Target, an AbiEii/AbiGii toxin family nucleotidyl transferase from Schleiferilactobacillus harbinensis: MQFRTFPQEQIIADKAVTLLQREEANTRAKDSYDLYALTTMEQKDWDWPSLRTAFAKTARKKGLPLPTLTELSDVLVRLKNSNALQSNWVRYQKEHEFARGIDYETVMGTIGDLLQRLINIGN

Starting nanobody, numbered sequentially along the chain: QVQLVESGGGSVQAGGSLRLSCAASGNILRLKAVGWFRQGPGKEREGVASIRAIVGSTYYTDSVKGRFTISQDNAKNTIYLQMNSLKPEDTAMYFCAGLSIYGTDIHSVESYEYWGRGTQVTVSS

Computed backbone of the complex, before any changes:
């Protein structure tokens, strides 16, 4: 995946906020793949303060209160265990060869690592 | 800073079961993962099972799949390892370990920053 015209930190922030807002209701497999791919396949040394700032500003703009670690865990466990989202992912893999070989558990693990780091202030 | 304390080790005959507990002093949700590692006689320390604290995803080494179950109780701030169908080759010192959110490899012993002192499991034939 190649991004030439958009700040990648803001793209990650946008998709992370969207995933948290939608939760189980309408989380699209493409958004999950994009978060996975941006954080994994690019192998960038992200400017984490800038990414956290973009995430917080985006959440505020969209009216999403920043979750506590407990709230984040509750959401992500529900998403990981959602039969509907697992089925959406399997359909996405059938439709898109580049997603084959990346199981849902791996995608959710990577997204969890990203969001945990965005929420966990680390000091 | 997280302190980890293992319990539940002991001696059991082959085919038996044991449940190990890992009590954490700090919030386990501030960790990327908690893992169980073991070191048998004359062997290097190896991963047994791990769990990603936030998302709840679990991972097992092949030799324990279907026999061992790792689980997490956030209210008790405790990680468990249920060990069923135990074999003599499961005999080892078992360690609970924590991976910080800055850790890169959930499967690598070297990535884990916080360690308990271990609890001995002995399986006799």
């Amino acid at each position: 995946m190649q991004f030439r015209t958009f700040p990648q930190e803001q793209i990650i922030a946008d998709k992370a906020v969207t995933l948290l807002q939608r939760e189980e209701a309408n989380t699209r497999a493409k958004d999950s793949y994009d978060l996975y791919a941006l954080t994994t396949m690019e192998q960038k040394d992200w400017d984490w303060p800038s990414l956290r700032t973009a995430f917080a500003k985006t959440a505020r703009k969209k009216g999403l209160p920043l979750p506590t670690l407990t709230e984040l865990s509750d959401v992500l466990v529900r998403l990981k265990n959602s039969n509907a989202l697992q089925s959406n992912w399997v359909r996405y893999q059938k439709e898109h060869e580049f997603a084959r070989g990346i199981d849902y558990e791996t995608v959710m693990g990577t997204i969890g690592d990203l969001l945990q780091r965005l929420i966990n202030i680390g000091n | 800073q997280v302190q980890l304390v293992e319990s539940g080790g002991g001696s059991v005959q082959a085919g038996g079961s044991l449940r190990l507990s890992c009590a954490a002093s700090g919030n386990i949700l501030r960790l990327k993962a908690v893992g169980w590692f073991r070191q048998g006689p004359g062997k290097e320390r190896e991963g047994v099972a791990s769990i990603r604290a936030i998302v709840g995803s679990t991972y097992y080494t092949d030799s324990v799949k279907g026999r061992f179950t790792i689980s997490q109780d956030n209210a008790k701030n405790t990680i468990y390892l249920q060990m069923n169908s135990l074999k003599p080759e499961d005999t080892a010192m078992y360690f609970c370990a924590g991976l910080s959110i800055y850790g890169t490899d959930i499967h690598s012993v070297e990535s884990y920053e916080y360690w308990g002192r271990g609890t001995q499991v002995t399986v006799s034939s």

The site was a helical surface spanning target L69 to K80 and E105 to I121, mixing leucines with charged and polar side chains. Binder CDR1 and CDR2 each bridged the two stretches, while CDR3 lay against target Q116, R117 and N120. All structures and binding outcomes here were computed, not measured. The incumbent means the best design so far.

## L29->P

Binder L29, in CDR1, rested against target L69, T70 and S73, and its backbone hydrogen-bonded to Q116. Relative to the starting design, proline lowered predicted affinity. No reliable pose emerged, but the ring may have distorted the loop while sacrificing leucine's reach.

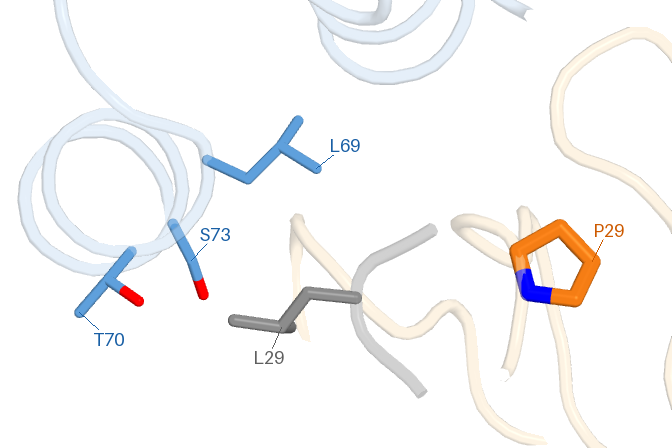
L29->P overlaid near target L69, T70 and S73, with the old side chain gray, the new one orange and target residues blue. Only one of the repeated predictions is pictured each time, with dashes for its possible hydrogen bonds; the text follows the consensus of the predictions, so the two can differ.

## L31->P

Binder L31, also in CDR1, made a backbone hydrogen bond to target Q116. With proline there, the binder was expected to grip more loosely than the incumbent. Its placement was uncertain. Proline restricts the backbone and lacks an amide hydrogen, either of which could have disrupted that bond.

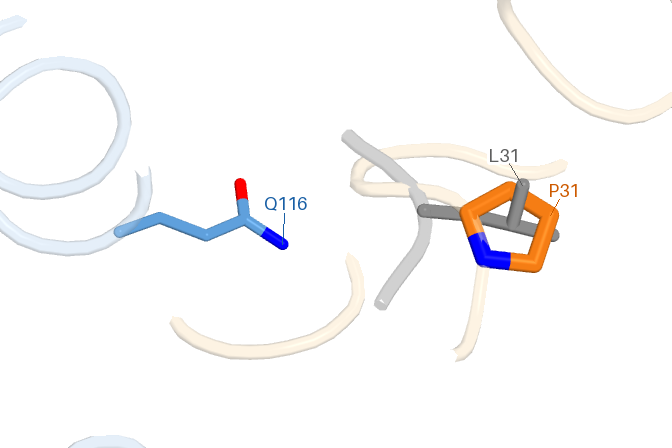
L31->P overlaid near target Q116.

## L29->N and G56->E

This variant changed the leucine contacting target L69, T70 and S73, plus a CDR2 glycine that grazed target V77 and K80. It was predicted to bind less tightly than the incumbent. No dependable pose appeared. Lost hydrophobic contact is plausible, though neither swap was isolated.

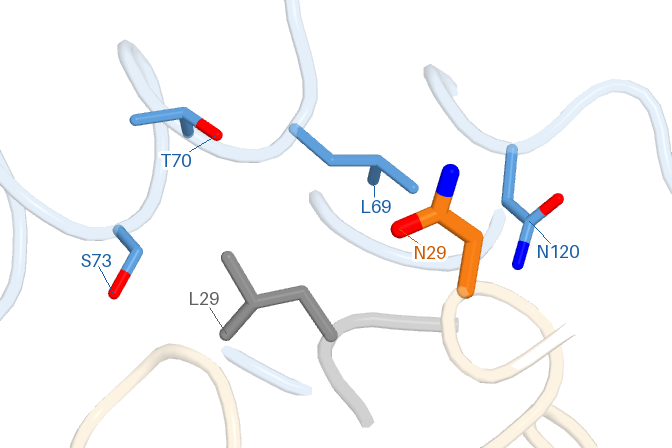
L29->N overlaid near target L69, T70, S73 and N120.

## Y102->W

Binder Y102, in CDR3, leaned on target R117. The tryptophan variant was modelled as associating less readily than the incumbent. It could not be placed confidently, so a poor fit for the larger ring is only a guess.

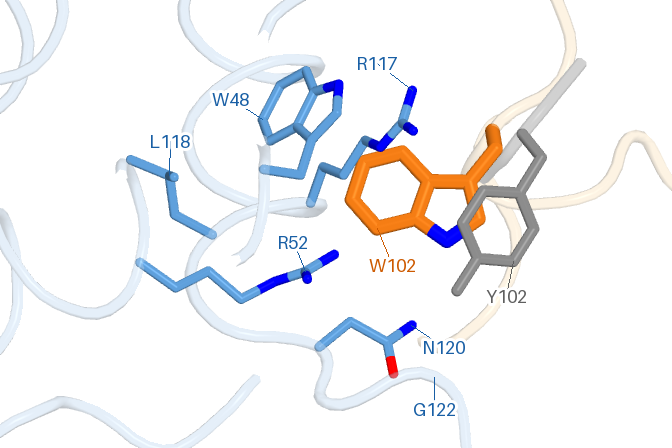
Y102->W overlaid near target residues including R117, L118 and N120.

## G56->Q

Binder G56 had only skimmed target V77 and K80. Glutamine made a better predicted binder, which became the incumbent. Q56 settled against target V77, although binder V55 lost contact with target K80 and M108. Glutamine's methylenes probably covered hydrophobic surface that glycine could not reach.

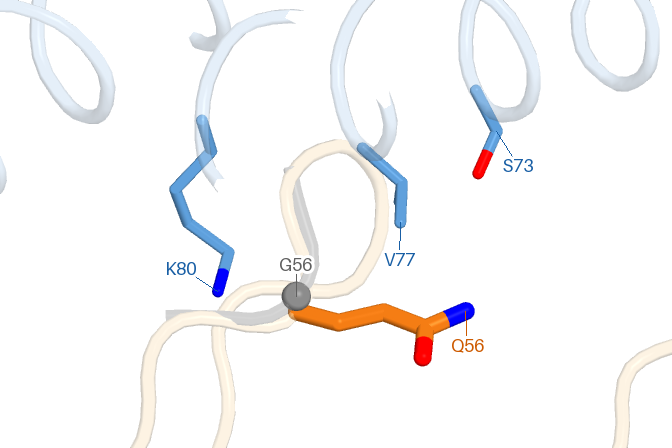
G56->Q with target S73, V77 and K80.

## L29->S and A53->E

Binder L29 covered target L69, T70 and S73, while A53 in CDR2 just brushed that same serine. Together, the swaps sharply lowered predicted affinity against the incumbent. No trustworthy pose resulted. Removing a hydrophobic side chain, adding a charge at the interface, or both could have been responsible.

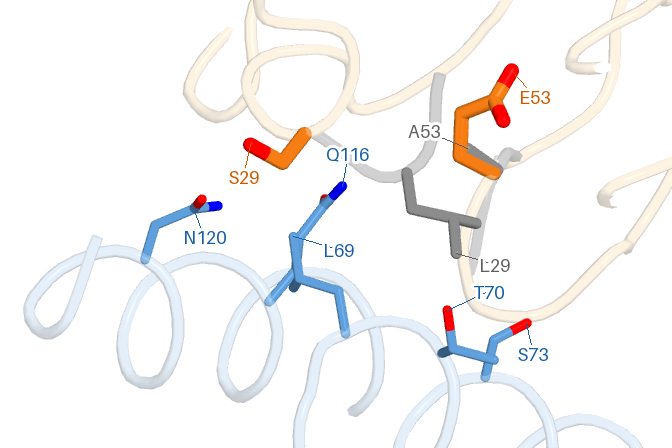
L29->S and A53->E overlaid near target L69, T70, S73 and Q116.

## L29->Y

Here the leucine beside target L69, T70 and S73 became tyrosine. The expected grip was far looser than the incumbent's. The pose was unresolved, but the result suggests that a bulky aromatic ring could not stand in for leucine's shape.

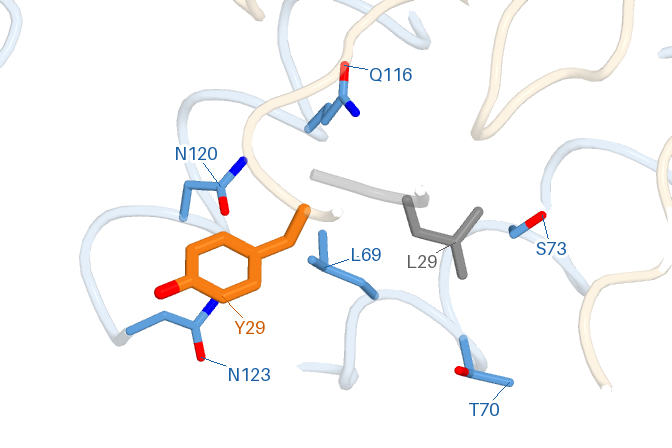
L29->Y overlaid near target L69, T70, S73 and Q116.

## R30->N

In the incumbent, CDR1 residue R30 hydrogen-bonded to target N120 and touched N123. The asparagine variant was predicted to bind more tightly and was carried forward alongside Q56. N30 kept the bond to target N120 but dropped the N123 contact. Perhaps the shorter side chain gave up less flexibility to make that bond.

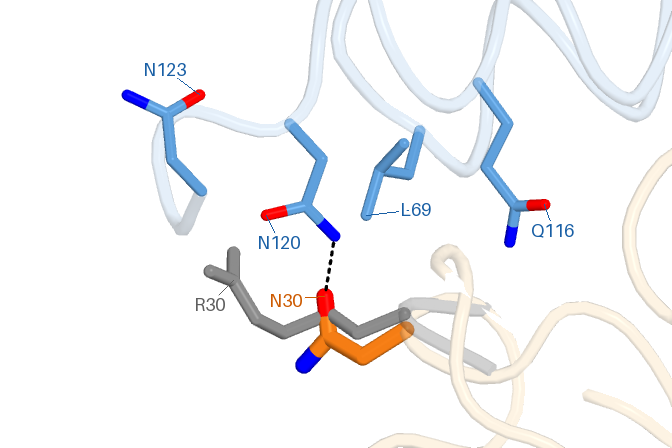
R30->N with target L69, Q116, N120 and N123.

## A53->P

Binder A53 had only marginal contact with target S73. The proline variant was computed to associate far less readily than the incumbent. The pose changed, and P53 had no consistent target contact. Proline may have reshaped CDR2, where neighboring I54 made a backbone hydrogen bond to target S73.

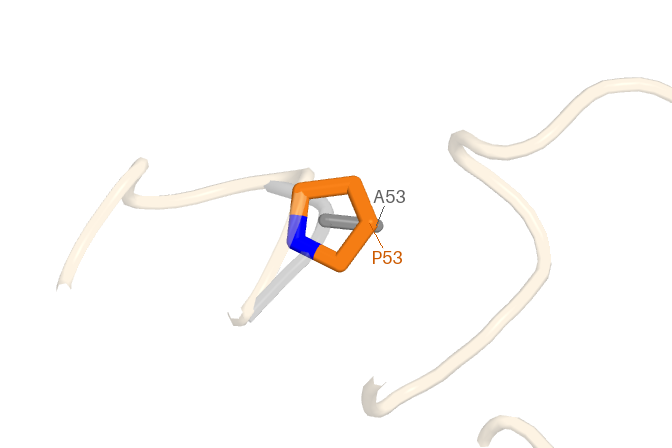
A53->P, with the old binder overlaid on the new pose.

## V55->I

Binder V55, in CDR2, was by now back against target L76, K80 and M108. Isoleucine gave about as good a predicted binder as the incumbent and was not kept. It touched the same three residues, so the extra carbon apparently added little.

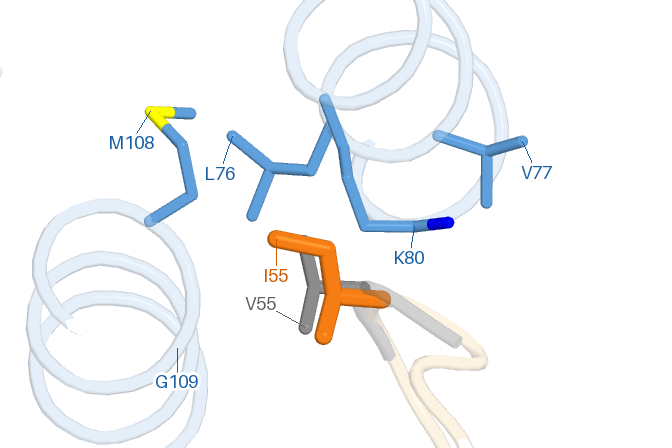
V55->I with target L76, K80 and M108.

## Y102->W with N30 and Q56

Binder Y102 now lay against target R117 and N123 and hydrogen-bonded to the latter's backbone. Against this incumbent, tryptophan greatly lowered predicted affinity. W102 retained only the R117 contact. Tyrosine's hydroxyl or smaller ring likely suited this edge better, consistent with the earlier result.

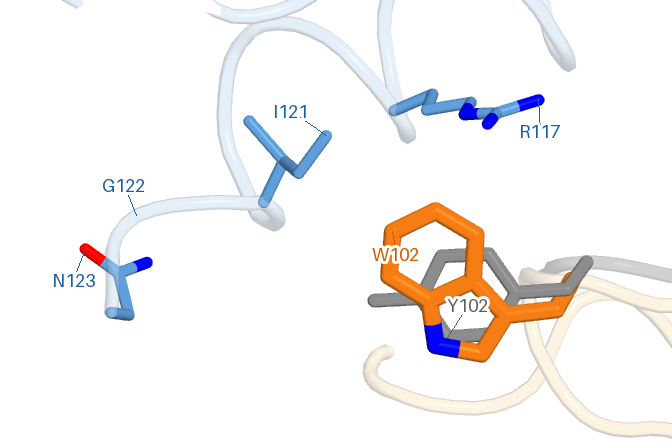
Y102->W with target R117, I121, G122 and N123.

## S57->D

Binder S57, in CDR2, touched target E105. With aspartate, the expected grip was about as tight as the incumbent's, so serine stayed. D57 formed a salt bridge with target K80 but remained against the negative E105, and the two effects may have cancelled. Binder V55 also gained a backbone hydrogen bond to target K80, while binder R52 lost contact with target G109.

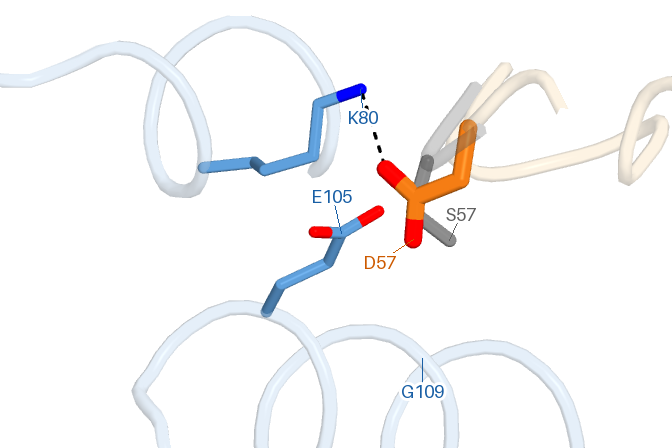
S57->D with target K80, E105 and G109.

## L29->I and K32->V

In CDR1, L29 contacted target L69, T70 and S73, and K32 formed a salt bridge with target D113. This variant was predicted to bind much less tightly than the incumbent. I29 kept only target L69 and the backbone bond to Q116, while V32 touched target D113 without pairing its charge. Contacts also shifted in CDR2 and CDR3. Either the reduced packing or the missing salt bridge could explain the drop.

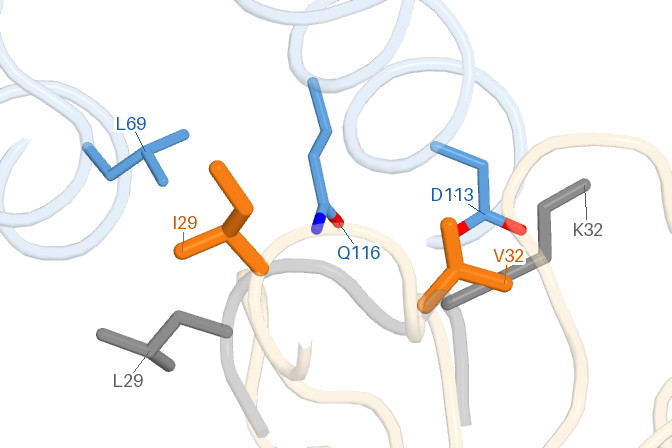
L29->I and K32->V with target L69, D113 and Q116.

## L31->Q and I101->F

Binder L31 bonded through its backbone to target Q116, and I101 in CDR3 rested on target Q116 and N120. The variant was modelled as associating about as readily as the incumbent and was not adopted. Q31 preserved the bond, which presumably did not need leucine's side chain. F101 had no steady target contact, and the contacts do not explain why that cost so little.

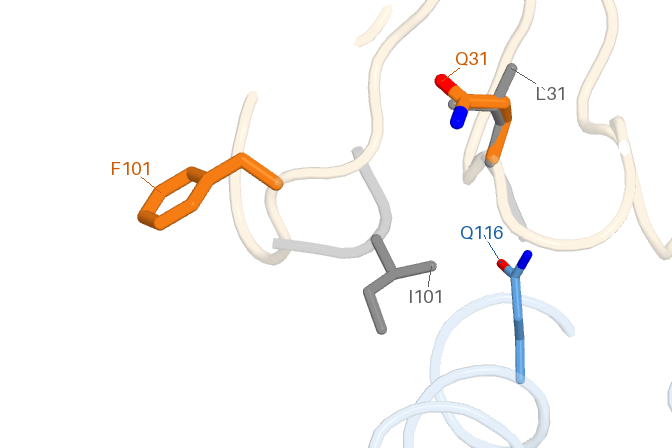
L31->Q and I101->F with target Q116.

## A53->I and V55->S

Binder A53 grazed target S73, while V55 pressed against target L76, K80 and M108. The pair produced a better predicted binder and became the incumbent. Both new residues touched the target only lightly. Binder I54 gained contact with target G112 and binder S57 hydrogen-bonded to the target E105 backbone, though binder L29 lost target S73. CDR2 may have seated better, but neither swap can take sole credit.

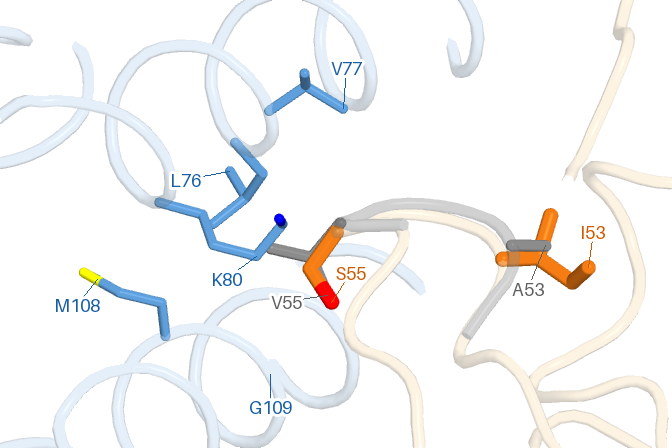
A53->I and V55->S with target L76, V77, K80, M108 and G109.

## I101->Y

Binder I101 lay across target Q116, R117 and N120. Tyrosine lowered predicted affinity far below the incumbent's. Y101 made no persistent target contact, like F101 before it, suggesting that aromatic rings fit poorly here. Lost contact alone does not explain why this variant fared so much worse.

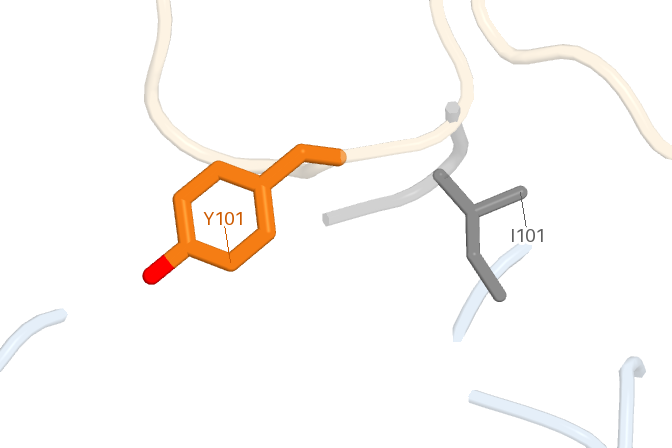
I101->Y, with the old binder overlaid on the new pose.

## What the predictions favored

The best design carried R30->N, A53->I, V55->S and G56->Q, and was predicted to bind far better than the start, with a confidently modelled interface.

Its sequence: QVQLVESGGGSVQAGGSLRLSCAASGNILNLKAVGWFRQGPGKEREGVASIRIISQSTYYTDSVKGRFTISQDNAKNTIYLQMNSLKPEDTAMYFCAGLSIYGTDIHSVESYEYWGRGTQVTVSS

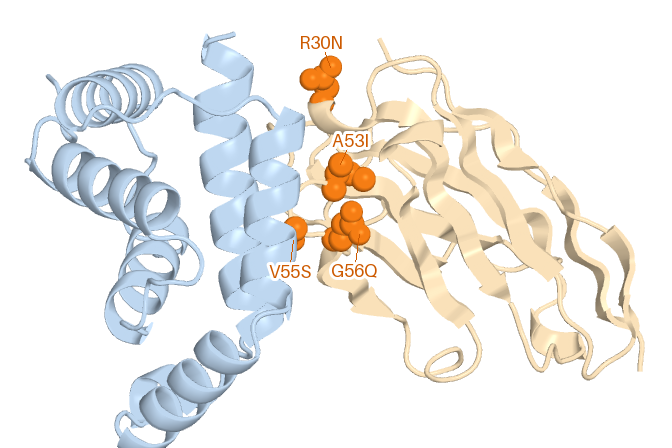
The final complex, with the target pale blue, the binder pale orange and the changed side chains as orange spheres.

In CDR1, the predictions favored leucine at 29 against target L69 and T70, with backbone hydrogen bonds from 29 and 31 to target Q116. Asparagine was preferred to arginine at 30, although its bond to target N120 was not among the final contacts. Binder K32 and R52 supplied positive charge beside target D113, though neither was tested alone.

In CDR2, the unvaried I54 provided hydrophobic contact with target L72 and L76, flanked by the favored I53 and S55 pair. Glutamine at 56 reached target V77, while binder S57 and T58 hydrogen-bonded with target E105. In CDR3, the predictions favored aliphatic I101 and aromatic Y102 around target R117.

They argued against proline at 29, 31 or 53, tyrosine at 29 or 101, and tryptophan at 102, and showed no net benefit from an acid at 57, between target K80 and E105.